Mutating a nanobody against a Streptomyces anti-sigma factor antagonist

The target, a Streptomyces anti-sigma factor antagonist: MGAMMRHPTYDIRERTVNDNTVIELSGELDLMASTELVACLDAVCEAVPSRLVLDLRRVTFLDCSGLALLCRIRNRLAGGRGQLLLVLDDTRHRRLLRLTGLSDTFDIVTDVATALTRTSPPGRSDTSADGGI

The starting nanobody, numbered sequentially along its chain: QVQLVESGGGLVRTGGSLRLSCAASGSTFSIFATKWYRQAPGLQREWIATIVLSSIKKYASSVEGRFTGSRENEETVYLYLNNLEPEDTAVYYCEVLIGRNGKKYWGQGTQVTVSS

Predicted starting complex, target first:
Amino acid sequence: MGAMMRHPTYDIRERTVNDNTVIELSGELDLMASTELVACLDAVCEAVPSRLVLDLRRVTFLDCSGLALLCRIRNRLAGGRGQLLLVLDDTRHRRLLRLTGLSDTFDIVTDVATALTRTSPPGRSDTSADGGI
Amino acid sequence: QVQLVESGGGLVRTGGSLRLSCAASGSTFSIFATKWYRQAPGLQREWIATIVLSSIKKYASSVEGRFTGSRENEETVYLYLNNLEPEDTAVYYCEVLIGRNGKKYWGQGTQVTVSS
């Protein structure tokens, strides 16, 4: 087997949650990662029927190149009537989305369970109906 | 250099089963996606299955329910052919997307022959 130097700074993995497929991205989503992942994520978009959940909670670094990759994925799914849901709880990354004007572009939740039940349209700000009424 | 080898073909009776494999050697990168094609004599290649990562799968209607793809590990993908019929006779090919370098590779094919 020898040493496998697959992805020194990032990885992509698949998980099954309640019979749903979740794609987990981890590590650093920078220019190099974005360039190397684009063909794989394009193939994911071509193969999924309607909805893709991307779990970004293990992403340790996210910059504008990584955001451009996420936008590409969203646009490809929207063209095929699919939806992209992002699982993202890191305050630095949510701030980056805010500062770049992308907070309403993505359908964002903080955990996978919520993503699997979410019905909100892409780009809509999520308004909680919890006890804060 | 990445070498891609399809194997597992052979002669089988109608109703039988085979397991095809598509293996990448000489690569330190994972297979991220595989497309399976087949080509019967005198016909164009036909897409039959796509497997992305381990569980994202899509099939042509002609094989759905009978064929199942799976990624065994980072370097090997299988295609299980069940309930084979003579019209499934063809050379079967895999096209793989290897991670990091983003390149696609084809193998030289494996013959499946289904006898009545």
């Amino acid at each position: 087997m020898g040493a496998m130097m697959r992805h020194p700074t990032y990885d992509i993995r698949e998980r099954t949650v309640n019979d749903n497929t979740v794609i987990e991205l981890s590590g650093e989503l920078d220019l190099m990662a974005s360039t190397e992942l684009v063909a794989c994520l394009d193939a994911v978009c071509e193969a999924v029927p309607s909805r893709l959940v991307l779990d970004l909670r293990r992403v340790t670094f996210l910059d504008c190149s990584g955001l451009a990759l996420l936008c590409r994925i969203r646009n490809r799914l929207a063209g095929g009537r699919g939806q992209l849901l992002l699982v993202l709880d890191d305050t630095r990354h949510r701030r980056l989305l805010r500062l770049t004007g992308l907070s309403d572009t993505f359908d964002i939740v903080t955990d996978v369970a919520t993503a699997l039940t979410r019905t909100s349209p892409p780009g809509r700000s999520d308004t909680s109906a919890d006890g804060g009424i | 250099q990445v070498q891609l080898v399809e194997s597992g073909g052979g002669l089988v009776r109608t109703g039988g089963s085979l397991r095809l494999s598509c293996a990448a050697s000489g690569s330190t990168f994972s297979i991220f996606a595989t497309k399976w094609y087949r080509q019967a004599p005198g016909l164009q290649r036909e897409w039959i299955a796509t497997i992305v990562l381990s569980s994202i799968k899509k099939y042509a209607s002609s094989v759905e329910g009978r064929f199942t793809g799976s990624r065994e590990n980072e370097e090997t993908v299988y295609l299980y052919l069940n309930n084979l019929e003579p019209e499934d006779t063809a050379v079967y090919y895999c096209e793989v997307l290897i991670g990091r370098n983003g390149k696609k590779y084809w193998g030289q094919g494996t013959q499946v022959t289904v006898s009545s």

All structures and outcomes here are computed predictions, with no experimental test behind them.

Round 1. In CDR3, binder Arg100 rests against target Pro8 and Glu36. What is the binding outcome of p.Arg100Lys?

Result: No meaningful shift is predicted, so the starting design remains the incumbent. Lysine keeps the positive charge but only grazes the target. Binder Lys58 gains contacts with target Glu46 and Ala47, which may compensate.

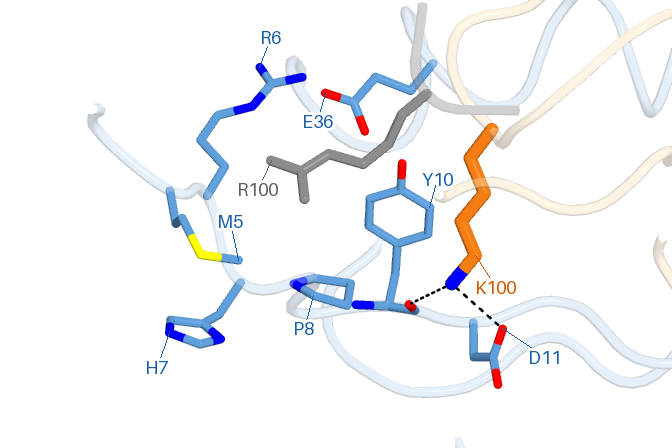
The p.Arg100Lys site near target Pro8 and Glu36, with the old side chain gray, the new one orange and target residues blue. Here and below, any dashes link polar atoms that lie close in one sampled model; the text goes by what most predictions agree on, which may be fewer bonds.

Round 2. Binder Phe32 touches target Ile12 and Cys40, while binder Ile56 meets target Glu14, Thr21, Ile23, Val44 and Ala47. Does p.Phe32Met/p.Ile56Leu/p.Arg100Lys make a better or a worse binder?

Result: Neither; predicted binding stays comparable, and the incumbent stands. Met32 loses target Ile12, Leu56 covers a smaller patch, and Lys100 forms a salt bridge with target Asp11. Gains and losses may cancel.

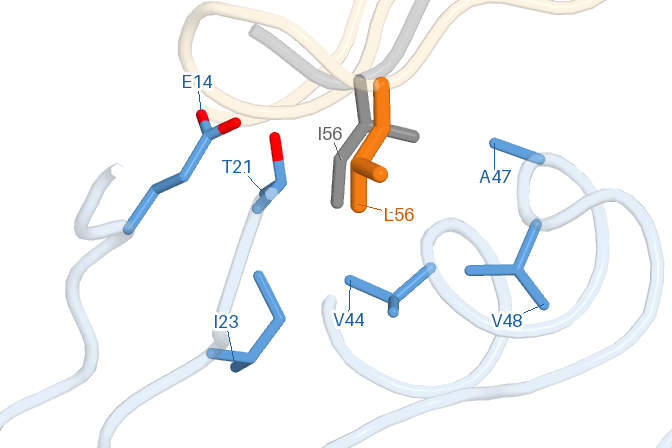
The p.Ile56Leu site among target Thr21, Ile23, Val44 and Val48.

Round 3. In CDR2, binder Ser55 hydrogen-bonds to target Glu14 through both backbone and side chain. Should p.Ser55Tyr be avoided?

Result: Yes, predicted binding drops sharply. Tyrosine keeps the backbone bond, but the side-chain bonds from binder positions 54 and 55 to Glu14 disappear. The ring probably carries its hydroxyl too far out to meet the carboxylate.

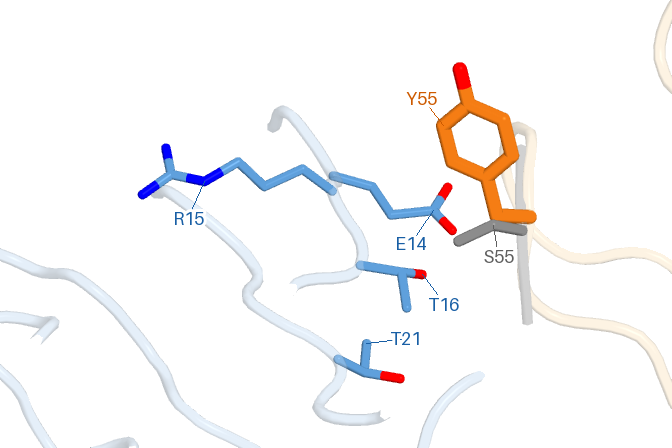
The p.Ser55Tyr site beside target Glu14, Thr16 and Thr21.

Round 4. Binder Ser30, in CDR1, has no lasting contact with the target. What is the effect of p.Ser30Gly?

Result: Positive, in the model, and this becomes the incumbent. Glycine makes no stable contact either, and binder Leu97 loses target Ala39 and Cys40, so the contacts do not explain the gain.

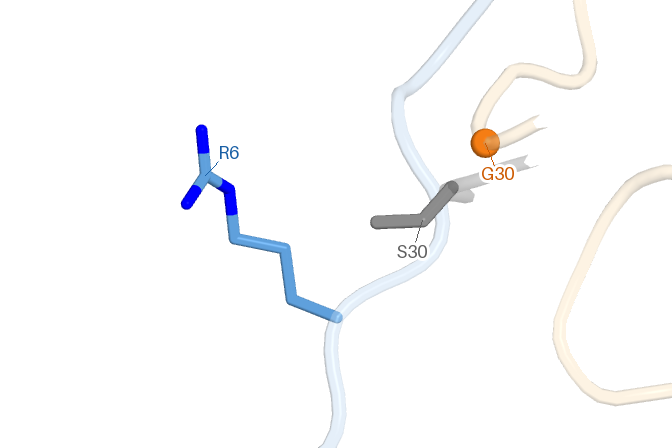
The p.Ser30Gly site with target Arg6.

Round 5. Binder Lys104, in CDR3, also lacks a regular partner on the target. What is the outcome of p.Lys104Phe?

Result: A large reduction in predicted binding. The ring reaches target Ala39 and binder Leu97 regains its packing, which leaves the loss unexplained. Added contact need not mean a better design.

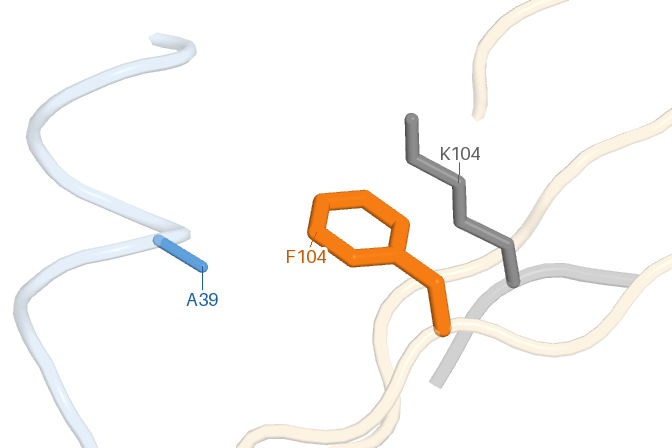
The p.Lys104Phe site with target Ala39.

Round 6. Binder Asn101, in CDR3, only brushes target Glu36. Is the binder better or worse with p.Asn101Gly?

Result: Better, by prediction, and Gly101 joins Gly30 in the incumbent. Its own contact stays marginal, but binder Ile56 gains target Ile23, and binder Leu97 recovers target Ala39 and Cys40. A more flexible loop may help them settle.

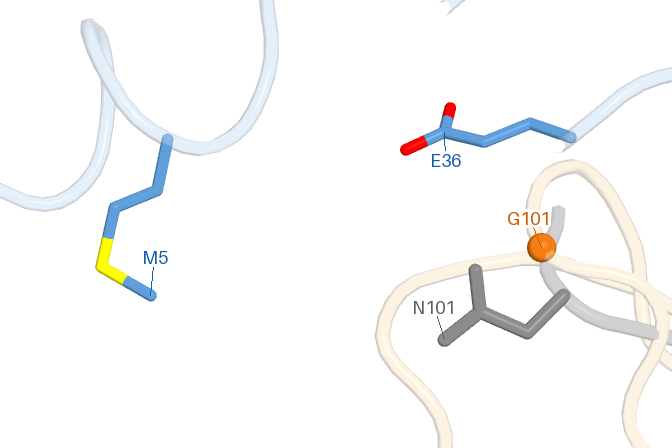
The p.Asn101Gly site with target Met5 and Glu36.

Round 7. In CDR2, binder Val52 lies against target Ala43 and Val44, Ser55 bonds to target Glu14 and Thr21, and Lys58 bonds to the backbone of target Glu46. Should p.Val52Leu/p.Ser55Thr/p.Lys58Gln be avoided?

Result: Yes, modelled binding falls steeply. Leu52 keeps the same partners, Thr55 holds Glu14 but not Thr21, and Gln58 bonds to the backbone of target Ala47. Binder Ile56 loses target Ile23 and Val48. The larger leucine may displace the loop from the target helix, though no mutation is isolated.

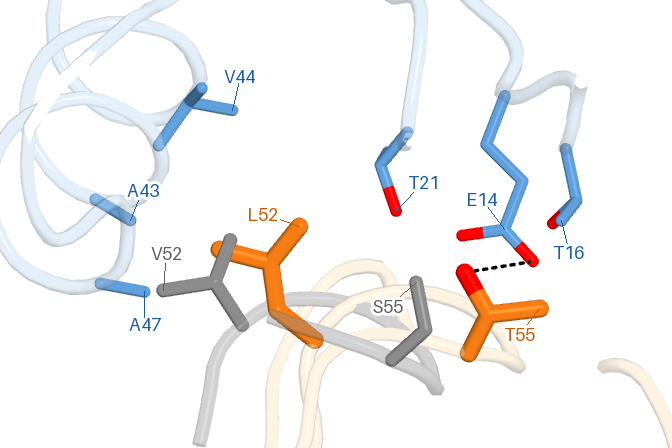
The p.Val52Leu/p.Ser55Thr sites with target Glu14, Ala43 and Val44.

Round 8. Binder Gly99, in CDR3, skims target Cys40, while Ser55 bonds as before and Lys104 has no partner. What does p.Ser55Thr/p.Gly99Phe/p.Lys104Phe do to binding?

Result: Neutral, as computed, so the incumbent stays. Thr55 preserves serine's bonds, Phe99 reaches target Ile12, and Phe104 finds no stable contact. Since Phe104 is harmful alone, it may mask a benefit from the others.

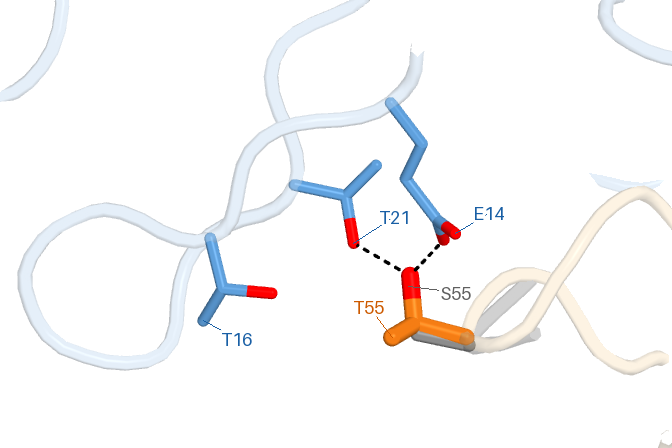
The p.Ser55Thr site with target Glu14, Thr16 and Thr21.

Round 9. Binder Ser55 bonds to target Glu14 and Thr21, while Gly99 and Gly101 lightly touch target Cys40 and Glu36, respectively. What is the outcome of p.Ser55Thr/p.Gly99Phe/p.Gly101Asn?

Result: A predicted improvement. The new incumbent carries Gly30, Thr55 and Phe99, with Asn101 restored. Phe99 nestles among target Met5, Arg6, Tyr10 and Ile12, and Thr55 bonds to target Glu14 and Thr16. Binder Phe32 and Leu53 both gain target Met5, and Leu53 adds target Ala3. A hydrophobic cluster around the target's N-terminal segment plausibly helps, but the credit belongs to the combination.

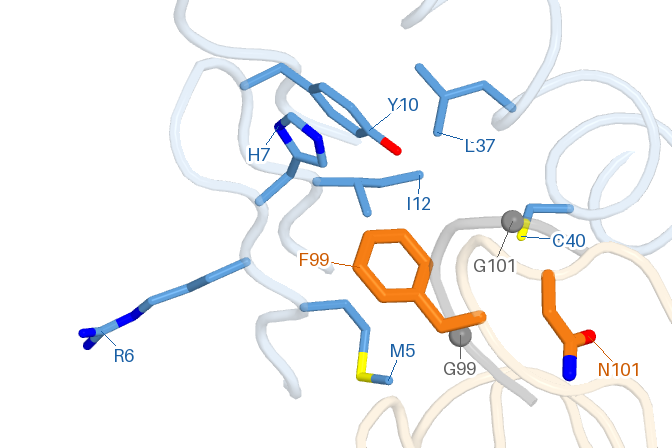
The p.Gly99Phe/p.Gly101Asn sites with target Met5, Arg6, Tyr10 and Ile12.

Round 10. Binder Ser54 holds target Glu14 with both backbone and hydroxyl. Does p.Ser54Lys give a better or a worse binder?

Result: A worse one is predicted. Only the backbone bond survives, no salt bridge forms, and the Phe32 and Leu53 contacts with the target's N-terminal segment vanish. A well-placed hydroxyl seems to matter more than an opposite charge.

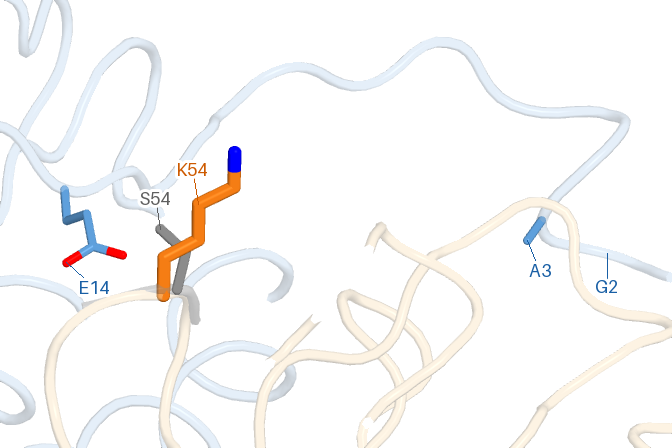
The p.Ser54Lys site with target Gly2, Ala3 and Glu14.

Round 11. Binder Leu53 touches target Ala3, Met5 and Glu14, Thr55 bonds to target Glu14 and Thr16, and Phe99 sits in the hydrophobic cluster. Should p.Leu53Gly/p.Thr55Val/p.Phe99Trp be avoided?

Result: Yes, expected binding is far weaker. Gly53 has no side chain to pack, Val55 makes none of threonine's hydrogen bonds, and Trp99 lies on target Ile12 and Cys40, away from Met5. Any of these could contribute.

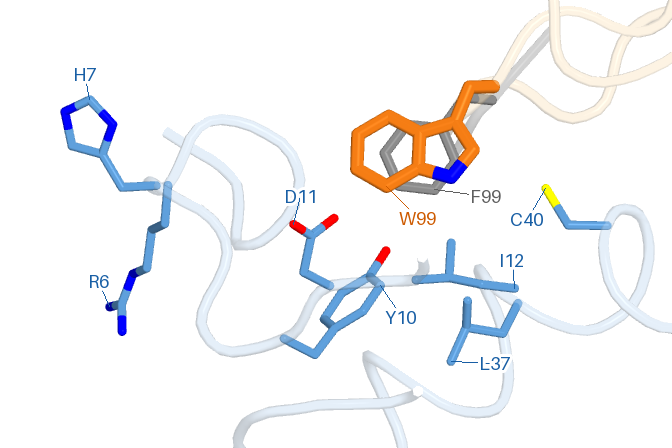
The p.Phe99Trp site with target Tyr10, Ile12 and Cys40.

Round 12. Binder Lys35 forms a salt bridge with Glu46 on the target helix. What is the effect of p.Lys35Glu?

Result: Negative, by prediction. Glu35 loses touch with the target, probably because like charges repel. Binder Phe32 and Leu53 also let go of target Met5.

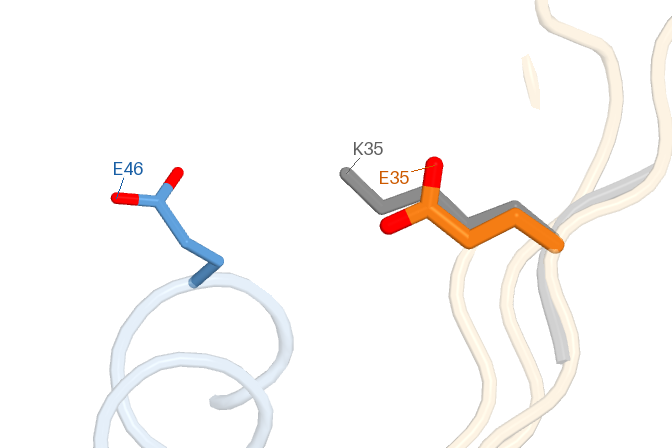
The p.Lys35Glu site with target Glu46.

Round 13. Binder Phe99 contacts target Met5, Arg6, Tyr10 and Ile12. What is the outcome of p.Phe99Tyr?

Result: A reduction in modelled binding. Tyrosine hydrogen-bonds to target Asp11 but retains only Ile12 of the old partners. Satisfying the hydroxyl may draw the ring out of the cluster.

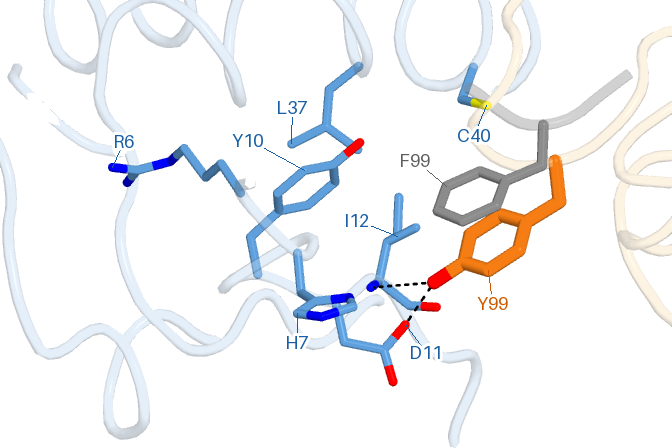
The p.Phe99Tyr site with target Tyr10, Asp11 and Ile12.

Round 14. Binder Phe32 spans target Met5, Ile12, Cys40 and Val44, sharing the first two with Phe99, while Thr55 bonds to target Glu14 and Thr16. Is the binder better or worse with p.Phe32Ile/p.Thr55Ala/p.Phe99Tyr?

Result: Much worse, in the model, and the nanobody shifts on the target. Ile32 keeps only Cys40, Ala55 keeps only its backbone bond, and Tyr99 engages target Tyr10. Weakening several anchors together probably explains the size of the loss.

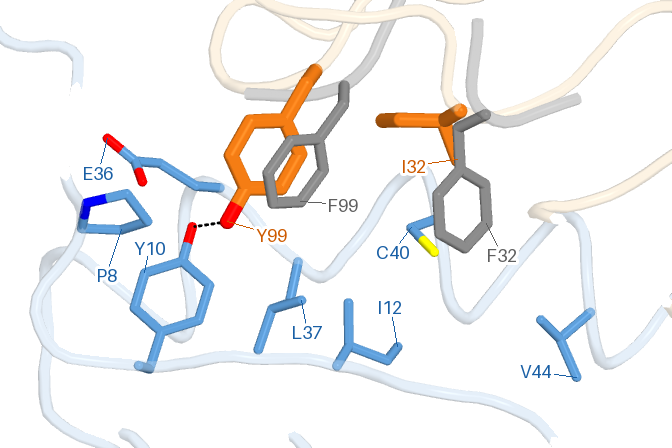
The p.Phe32Ile/p.Phe99Tyr sites with target Tyr10, Ile12 and Cys40.

Round 15. Binder Gly30 and Ala33 graze target Met5 and Ala43, respectively, and Arg100 touches target His7 and forms a salt bridge with target Glu36. Should p.Gly30Ile/p.Ala33Asp/p.Arg100Asn be avoided?

Result: Yes, predicted binding drops. Ile30 meets target Arg6, Asp33 presses on Ala43, and Asn100 bonds to the Met5 backbone. Binder Glu74 gains a salt bridge with Arg6, but losing the Glu36 bridge and placing a charge against nonpolar Ala43 may cost more.

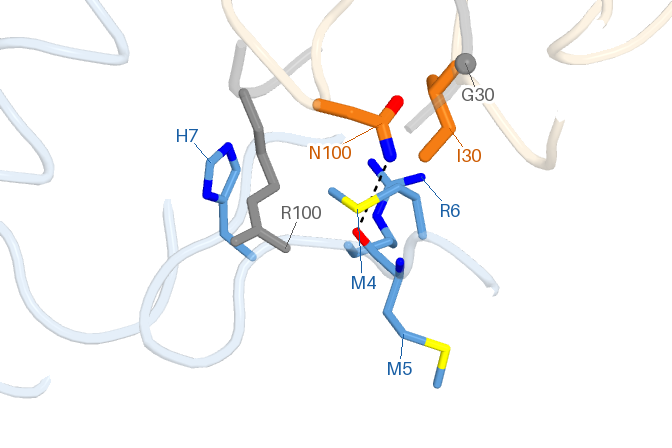
The p.Gly30Ile/p.Arg100Asn sites with target Met5, Arg6 and His7, the old binder overlaid on the new pose.

Round 16. Binder Ser54 makes two hydrogen bonds to target Glu14. What is the effect of p.Ser54Arg?

Result: Negative, as computed. Like lysine, arginine keeps only the backbone bond, and binder Leu53 loses target Ala3 and Met5. This position appears to suit a short hydroxyl better than a long, positive side chain.

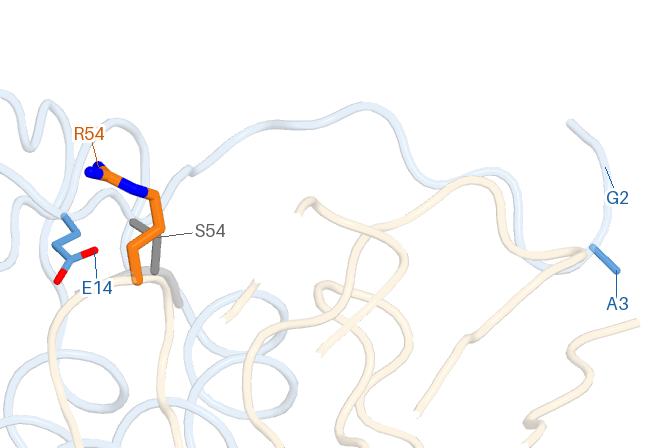
The p.Ser54Arg site with target Gly2, Ala3 and Glu14.

Round 17. Binder Ala33, in CDR1, just reaches Ala43 on the target helix. What is the outcome of p.Ala33Trp?

Result: A large predicted reduction. Tryptophan packs against Ala43, and no lost contact accounts for the drop. There may be too little room for so large a ring.

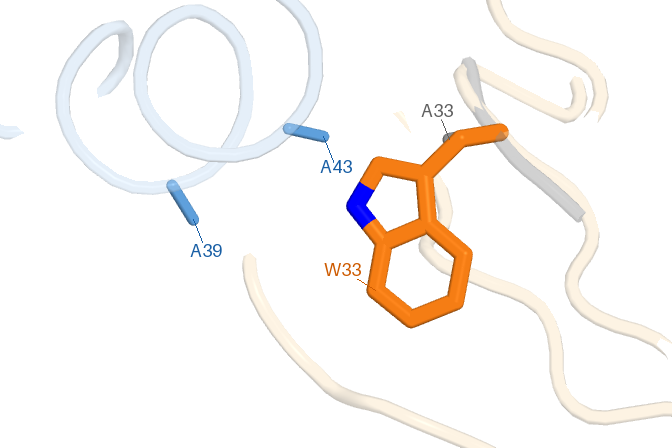
The p.Ala33Trp site with target Ala39 and Ala43.

The best design is the incumbent from round 9, p.Ser30Gly/p.Ser55Thr/p.Gly99Phe, which has a confidently modelled interface and is predicted to bind far better than the start: QVQLVESGGGLVRTGGSLRLSCAASGSTFGIFATKWYRQAPGLQREWIATIVLSTIKKYASSVEGRFTGSRENEETVYLYLNNLEPEDTAVYYCEVLIFRNGKKYWGQGTQVTVSS

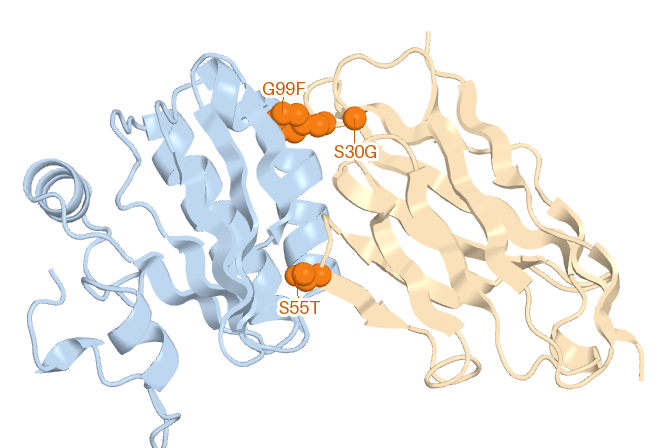
The final complex, with the target pale blue, the binder pale orange and side chains that differ from the start as orange spheres.

Against this target, the predictions favor small hydroxyl side chains, binder Ser54 and Thr55, around target Glu14. They favor hydrophobic Phe32, Leu53 and Phe99 gathered on target Met5, with Val52, Ile56 and Leu97 along the target helix. Binder Lys35 supplies a positive charge for target Glu46. Lys58 bonds to that residue's backbone and Arg100 pairs with target Glu36, though neither is shown to be essential. Glycine is preferred at binder position 30, for no reason evident in the contacts.

In the binder, the predictions disfavor long, positive side chains at 54, tyrosine at 55 or 99, a negative charge at 35, tryptophan at 33 and phenylalanine introduced alone at 104.